User: The target is a bacterial AraC-type arabinose-binding/dimerisation domain-containing protein: MLKRTLAILALGSAVAIGVSAQTNSSAPALYVKGADIAALLQQSLTERPAMGASLITTSDHYRINLITRTEAHGAIVHRPGTELHYIVEGSGVLTTGGTVNRPADGGPATSEGGVSQRVTKGDAILIPEGTPHHYTEVDGAITYLEVRFNVPVE

The starting minibinder is: DDDMTIEDIEDLFRKFLNEEDAKEFVKIIKDNKNEDLEIKKLAEGVYFFKMIFKKDGKTYELSIFIEFLENGEIELQIQLKSDNKVVKQVVIQ

Here is the predicted structure of the unmutated complex.
């Protein structure tokens, strides 16, 4: 009776403990003040009104930005990099998937046959690596947290 | 083999950044290139550079993400941190 209970807890605990025990680094958490993030975003928007970015952190495995777009933009594809977009403010239409068409004149890429989803504050969108994506409508402005990481998802 | 070099990164700064920022980041790299530095190729046309150095009793980290897009454009994210606090950054997307 006691052995079976301990085995169940040990299996659960071993999985959790194994994950925790694999960190040999006591690297500090990265703290970035919200006021600094906002100030850098505003500075970026002053220099580039259509699309501002505040870079919270970047690495070889992930990067995190706070992004404001004020205009629709061309389709983007990333390899590597799966992206989470969490909508902090505003609304628009995110179009994902489909076939990318790159105009010969170097203008914005378009896509055909994708899925369009209206998105608003509090929504989360996970865009797999290799999936075309772009905001095809922006209702004045849309601000989203962009977490891009190199672990593929299905 | 097409490893990105420090000179390639400095050339990207001169091409895509304003003159003041390009000079500043080139100087940082040149002054500290004998310290802890690495350049990784993450995929075809995608690179990450990291340099850690000490100056005036503080530890600095310069991180650069580089992605050459299919249309010939570039995604460039440059961040300088001092003791884990962002002191300067440039984002080109």
């Amino acid at each position: 009776m006691l052995k079976r209970t301990l085995a169940i807890l040990a299996l659960g605990s071993a999985v959790a403990i194994g994950v925790s025990a694999q960190t040999n680094s006591s690297a500090p958490a990265l703290y970035v003040k919200g006021a600094d993030i906002a100030a850098l975003l505003q500075q970026s928007l002053t220099e580039r009104p259509a699309m501002g970015a505040s870079l919270i952190t970047t690495s070889d495995h992930y990067r995190i930005n706070l992004i404001t777009r004020t205009e629709a933009h061309g389709a983007i594809v990333h390899r590597p990099g799966t992206e989470l977009h969490y909508i902090v403010e505003g609304s628009g239409v995110l179009t994902t998937g489909g076939t990318v068409n790159r105009p010969a004149d170097g203008g914005p890429a378009t896509s055909e046959g994708g899925v369009s989803q209206r998105v608003t504050k509090g929504d989360a969108i996970l865009i797999p690596e290799g999936t075309p994506h772009h905001y095809t409508e922006v209702d004045g402005a849309i601000t989203y947290l962009e977490v891009r990481f190199n672990v593929p998802v299905e | 083999d097409d490893d990105m070099t420090i000179e390639d990164i400095e050339d990207l700064f001169r091409k895509f950044l304003n003159e003041e920022d390009a000079k500043e980041f080139v100087k940082i790299i040149k002054d500290n290139k004998n310290e802890d530095l690495e350049i990784k190729k993450l995929a075809e046309g995608v690179y990450f550079f990291k340099m850690i150095f000490k100056k005036d009793g503080k530890t600095y980290e310069l991180s650069i993400f580089i992605e050459f897009l299919e249309n010939g454009e570039i995604e460039l994210q440059i961040q300088l941190k001092s003791d884990n606090k962002v002191v300067k950054q440039v984002v080109i997307q």

Where do they meet?

Model: The binder's strands cover target L40, M51, A53 and L55, with salt bridges to target D60, R102 and R148. All structures and binding outcomes here are computer predictions, not measurements.

User: The first step mutates the binder from Q to V at position 79. What happens?

Model: Q79, on strand 4, rests on target L55 and hydrogen-bonds to the L55 and I56 backbone. The mutation is predicted to boost binding and becomes the reference, the design later steps build on. Valine keeps only the packing, and the binder shifts, linking its E75 to target R63 and its Q77 to target N65. A compact hydrophobic residue probably suits L55 better.

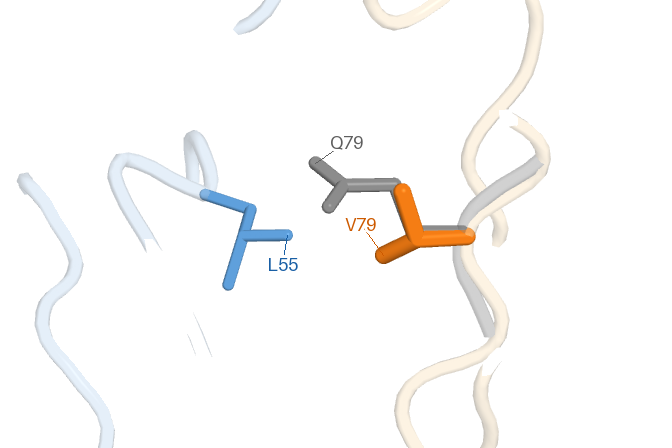
Q to V at position 79 beside target L55, with the old side chain gray, the new orange and target residues blue. The close-ups each come from a single predicted structure, whose polar contacts are dashed; only those that persist from model to model count as bonds in the text.

User: And F to I at position 65?

Model: F65, on strand 3, lies against target R63 and R148. The modelled interface deteriorates. Isoleucine reaches only R63, suggesting that the broad ring spans the arginines better.

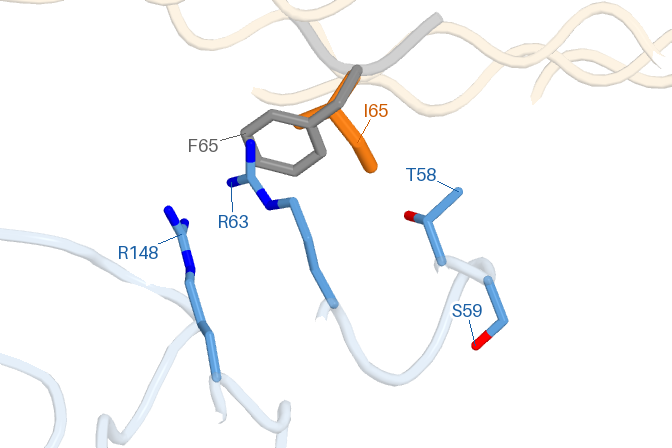
F to I at position 65, with target R63 and R148.

User: What about Q to G at position 77?

Model: Q77, on strand 4, contacts target L55 and hydrogen-bonds to N65. This is expected to hurt. Glycine hardly reaches L55, loses the hydrogen bond and may loosen the strand.

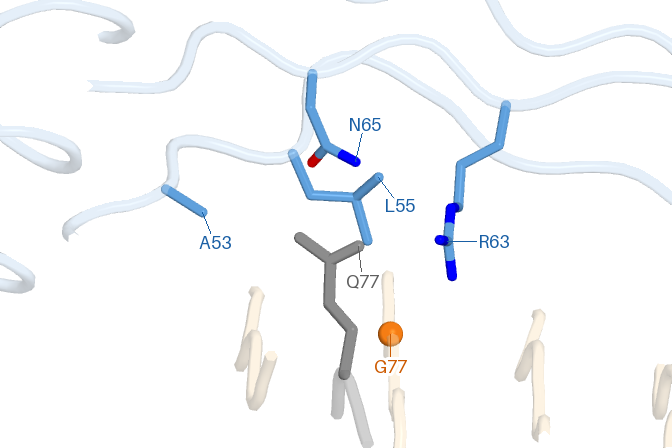
Q to G at position 77, with target L55 and N65.

User: E to S at position 67?

Model: E67, on strand 3, hydrogen-bonds to target H78 and pairs with R148. The mutation is predicted to be neutral, so glutamate stays. Serine makes no lasting contact, but gains in the shifted pose, including binder Q77 bonding to target R63, may compensate.

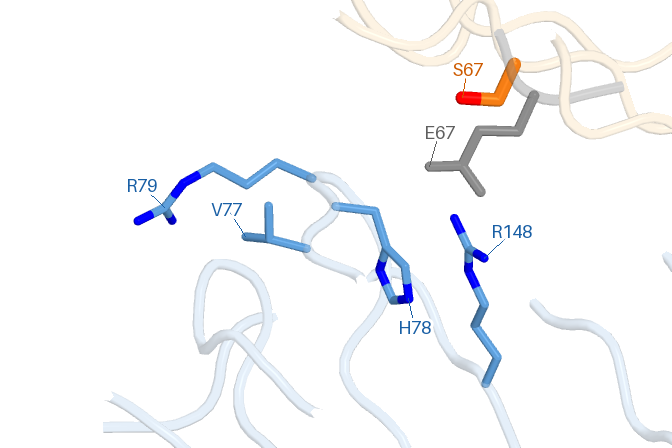
E to S at position 67, with target H78 and R148.

User: How does I to L at position 92 fare?

Model: I92, on strand 5, only grazes target R48. Leucine underperforms in silico. It grazes R48 too, so the contacts offer no explanation.

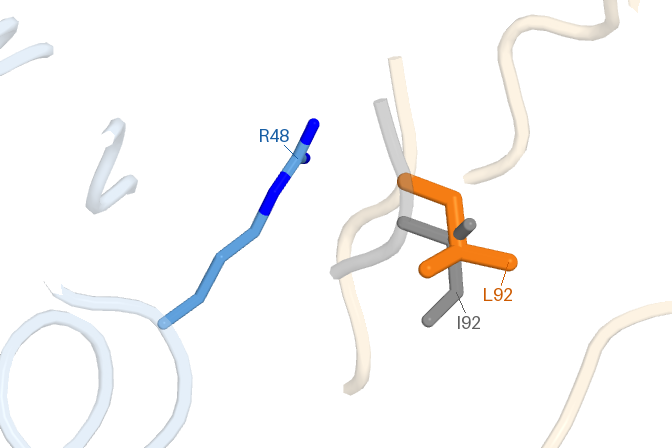
I to L at position 92, with target R48.

User: V to R at position 79?

Model: V79 sits against target L55. The modelled interface deteriorates sharply. Arginine contacts target L55 and I56 and hydrogen-bonds to their backbone, but confining a long, charged side chain there probably costs more than those bonds return.

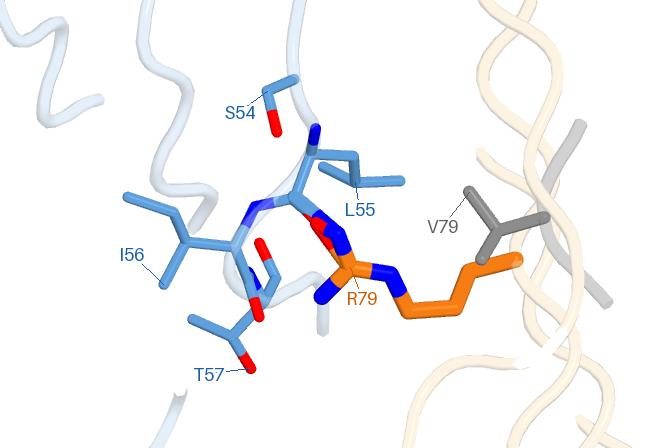
V to R at position 79, with target L55 and I56.

User: V to L at position 86?

Model: V86, on strand 5, leans on target L40. This is predicted to diminish binding greatly. The pose moves and leucine scarcely meets L40; the shorter, strand-favoring valine may simply fit better.

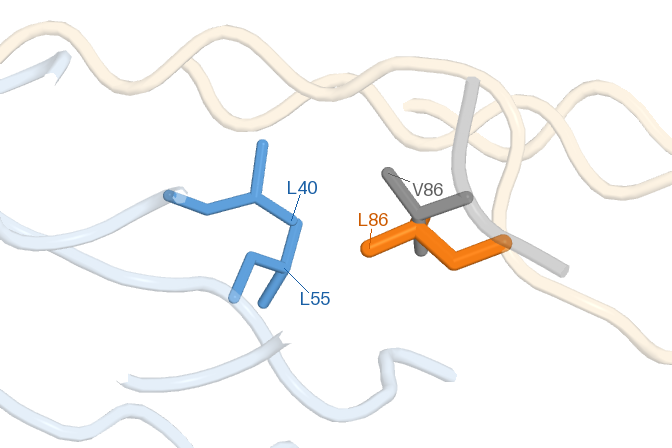
V to L at position 86, with target L40 and L55.

User: What does I to E at position 39 do?

Model: I39, on strand 1, has no stable target partner. The mutation is predicted to be deleterious. Glutamate brushes target L6 and A7, while binder A43 leaves target P80. Losing isoleucine might disturb the binder's own packing.

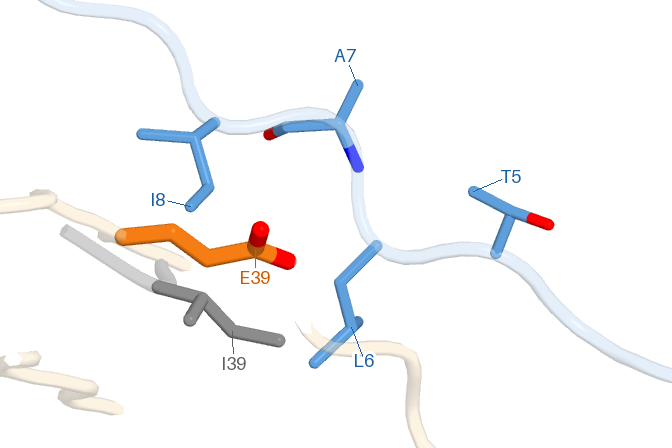
I to E at position 39, with target L6 and A7.

User: A to S at position 43?

Model: A43, on strand 1, touches target P80. Predicted binding is essentially unchanged, and alanine stays. Serine also touches P80, so either small residue seems to fit.

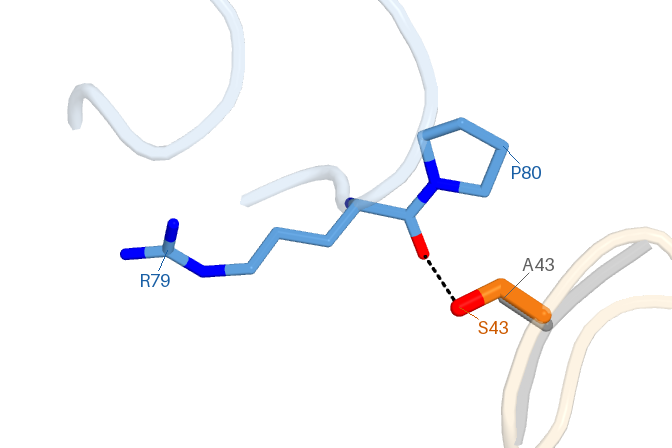
A to S at position 43, with target R79 and P80.

User: And K to I at position 54?

Model: K54, on strand 2, makes no persistent target contact. This step underperforms badly in silico. The pose shifts, but isoleucine finds no partner either, leaving the loss unexplained.

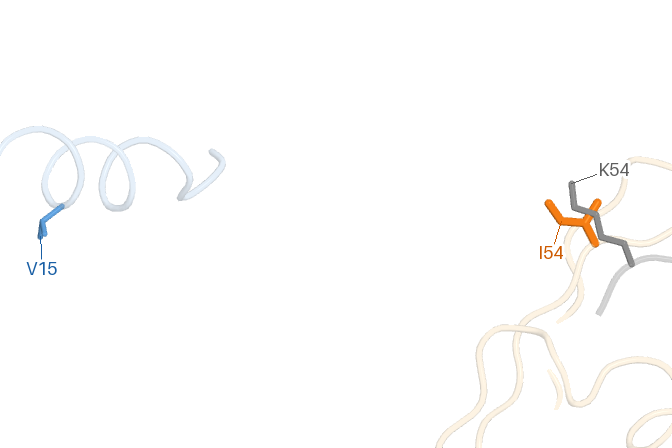
K to I at position 54, with target V15.

User: E to V at position 67?

Model: E67 engages target H78 and R148. Valine is expected to hurt severely, though its pose is too uncertain to assign contacts. Since serine is tolerated, the lost charge alone seems an insufficient cause; a branched hydrophobic residue may suit this polar spot poorly.

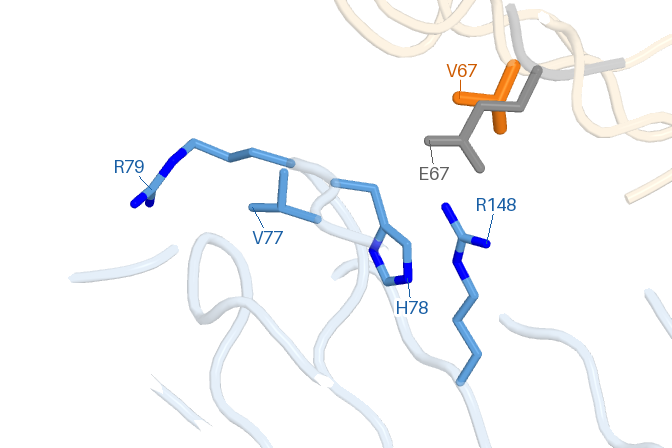
E to V at position 67, with target H78 and R148.

User: What about E to F at position 35?

Model: E35 lies in a loop without consistent target contact. The mutation is predicted to diminish binding. Phenylalanine gains no firm contact and the pose moves, so the cause is unclear.

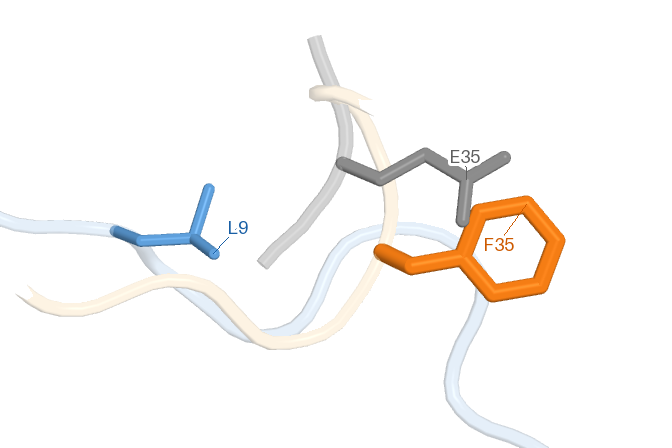
E to F at position 35, with target L9.

User: F to Q at position 65?

Model: F65 spans target R63 and R148. Glutamine underperforms the reference in silico. It hydrogen-bonds to target T58, R63 and the S59 backbone but, like isoleucine, loses R148, again suggesting that the ring's coverage matters.

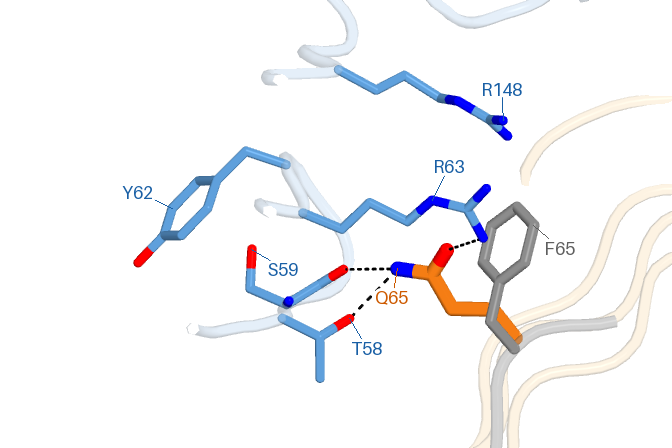
F to Q at position 65, with target T58, S59, R63 and R148.

User: F to D at position 48?

Model: F48, on strand 2, rests against target S59 and D60. The predicted effect is neutral, and phenylalanine stays. Aspartate sits near the like charge of D60, but new contacts elsewhere, such as binder Q93 with target R69, may offset the repulsion.

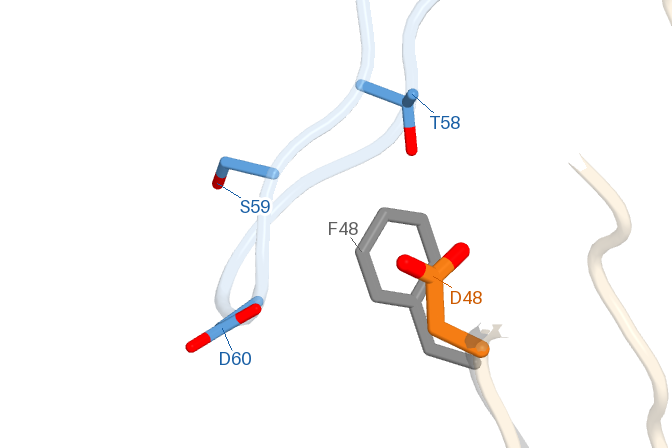
F to D at position 48, with target S59 and D60.

User: And Q to W at position 93?

Model: Q93, the binder's C-terminal residue, touches target M51. The modelled interface improves, making this the reference. Tryptophan covers target M51 and A53 and makes a backbone hydrogen bond to R48, while binder Q77 gains a bond to target R63. The large ring probably buries more of this hydrophobic patch.

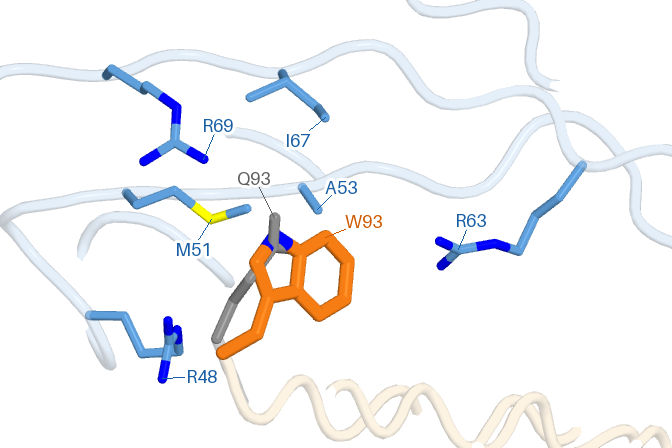
Q to W at position 93, with target R48, M51 and A53.

User: How about V to Q at position 79?

Model: V79 still contacts target L55. The reversion is predicted to be strongly deleterious. Glutamine regains its bonds to the target backbone, but binder K85 and V86 lose target D36 and L40, respectively. Valine apparently lets the neighboring strand settle better.

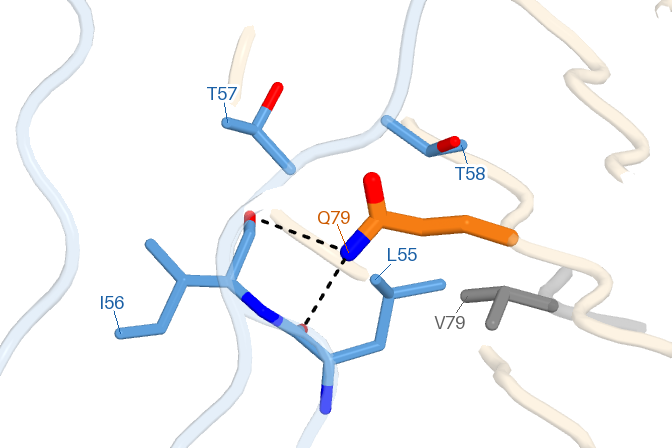
V to Q at position 79, with target L55 and I56.

User: E to N at position 75?

Model: E75, on strand 4, forms salt bridges with target R63 and R148. The mutation is expected to hurt greatly. Asparagine loses these and only skims target H78, suggesting that the arginines need a negative partner here.

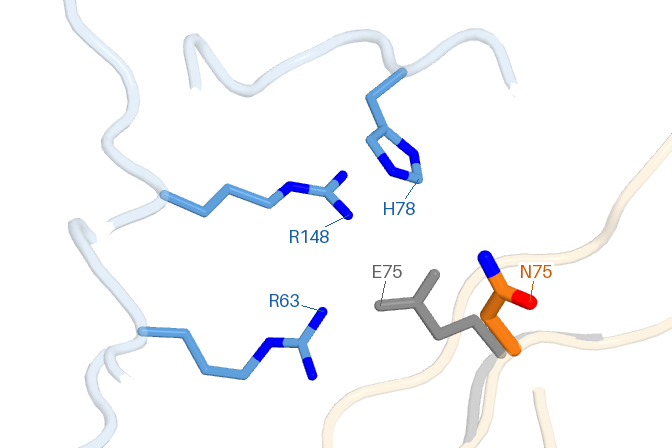
E to N at position 75, with target R63, H78 and R148.

User: Which design is best overall?

Model: The one carrying Q to V at position 79 and Q to W at position 93, which far outperforms the start in silico and has a confidently predicted interface: DDDMTIEDIEDLFRKFLNEEDAKEFVKIIKDNKNEDLEIKKLAEGVYFFKMIFKKDGKTYELSIFIEFLENGEIELQIVLKSDNKVVKQVVIW

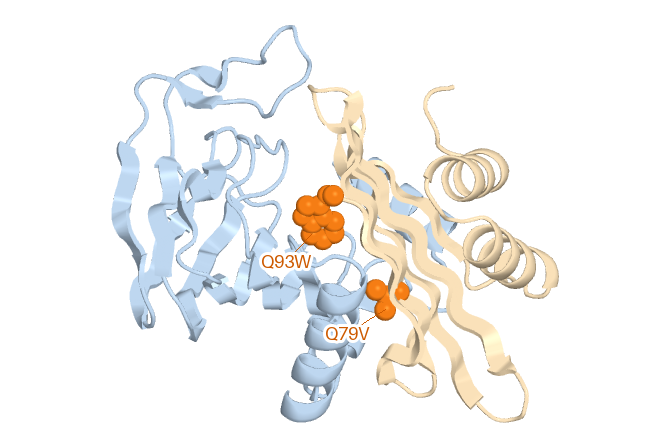
The final complex, with the target pale blue, the binder pale orange and side chains differing from the start as orange spheres.

User: What does this target want from a binder?

Model: The predictions favor well-fitted hydrophobic side chains: compact valines at binder positions 79 and 86 against target L55 and L40, and tryptophan at 93 over target M51 and A53. Around target R63 and R148, they favor an aromatic ring at binder position 65 and a negative charge at 75, with glutamine at 77 bonding to target R63 and N65. Binder positions 43 and 67 tolerate serine, and 48 tolerates aspartate.

They disfavor long polar residues at 79 and glutamine at 65, despite the added hydrogen bonds, along with isoleucine at 65, valine at 67, asparagine at 75, glycine at 77 and leucine at 86. They also favor retaining binder E35, I39, K54 and I92, even though these make little or no target contact.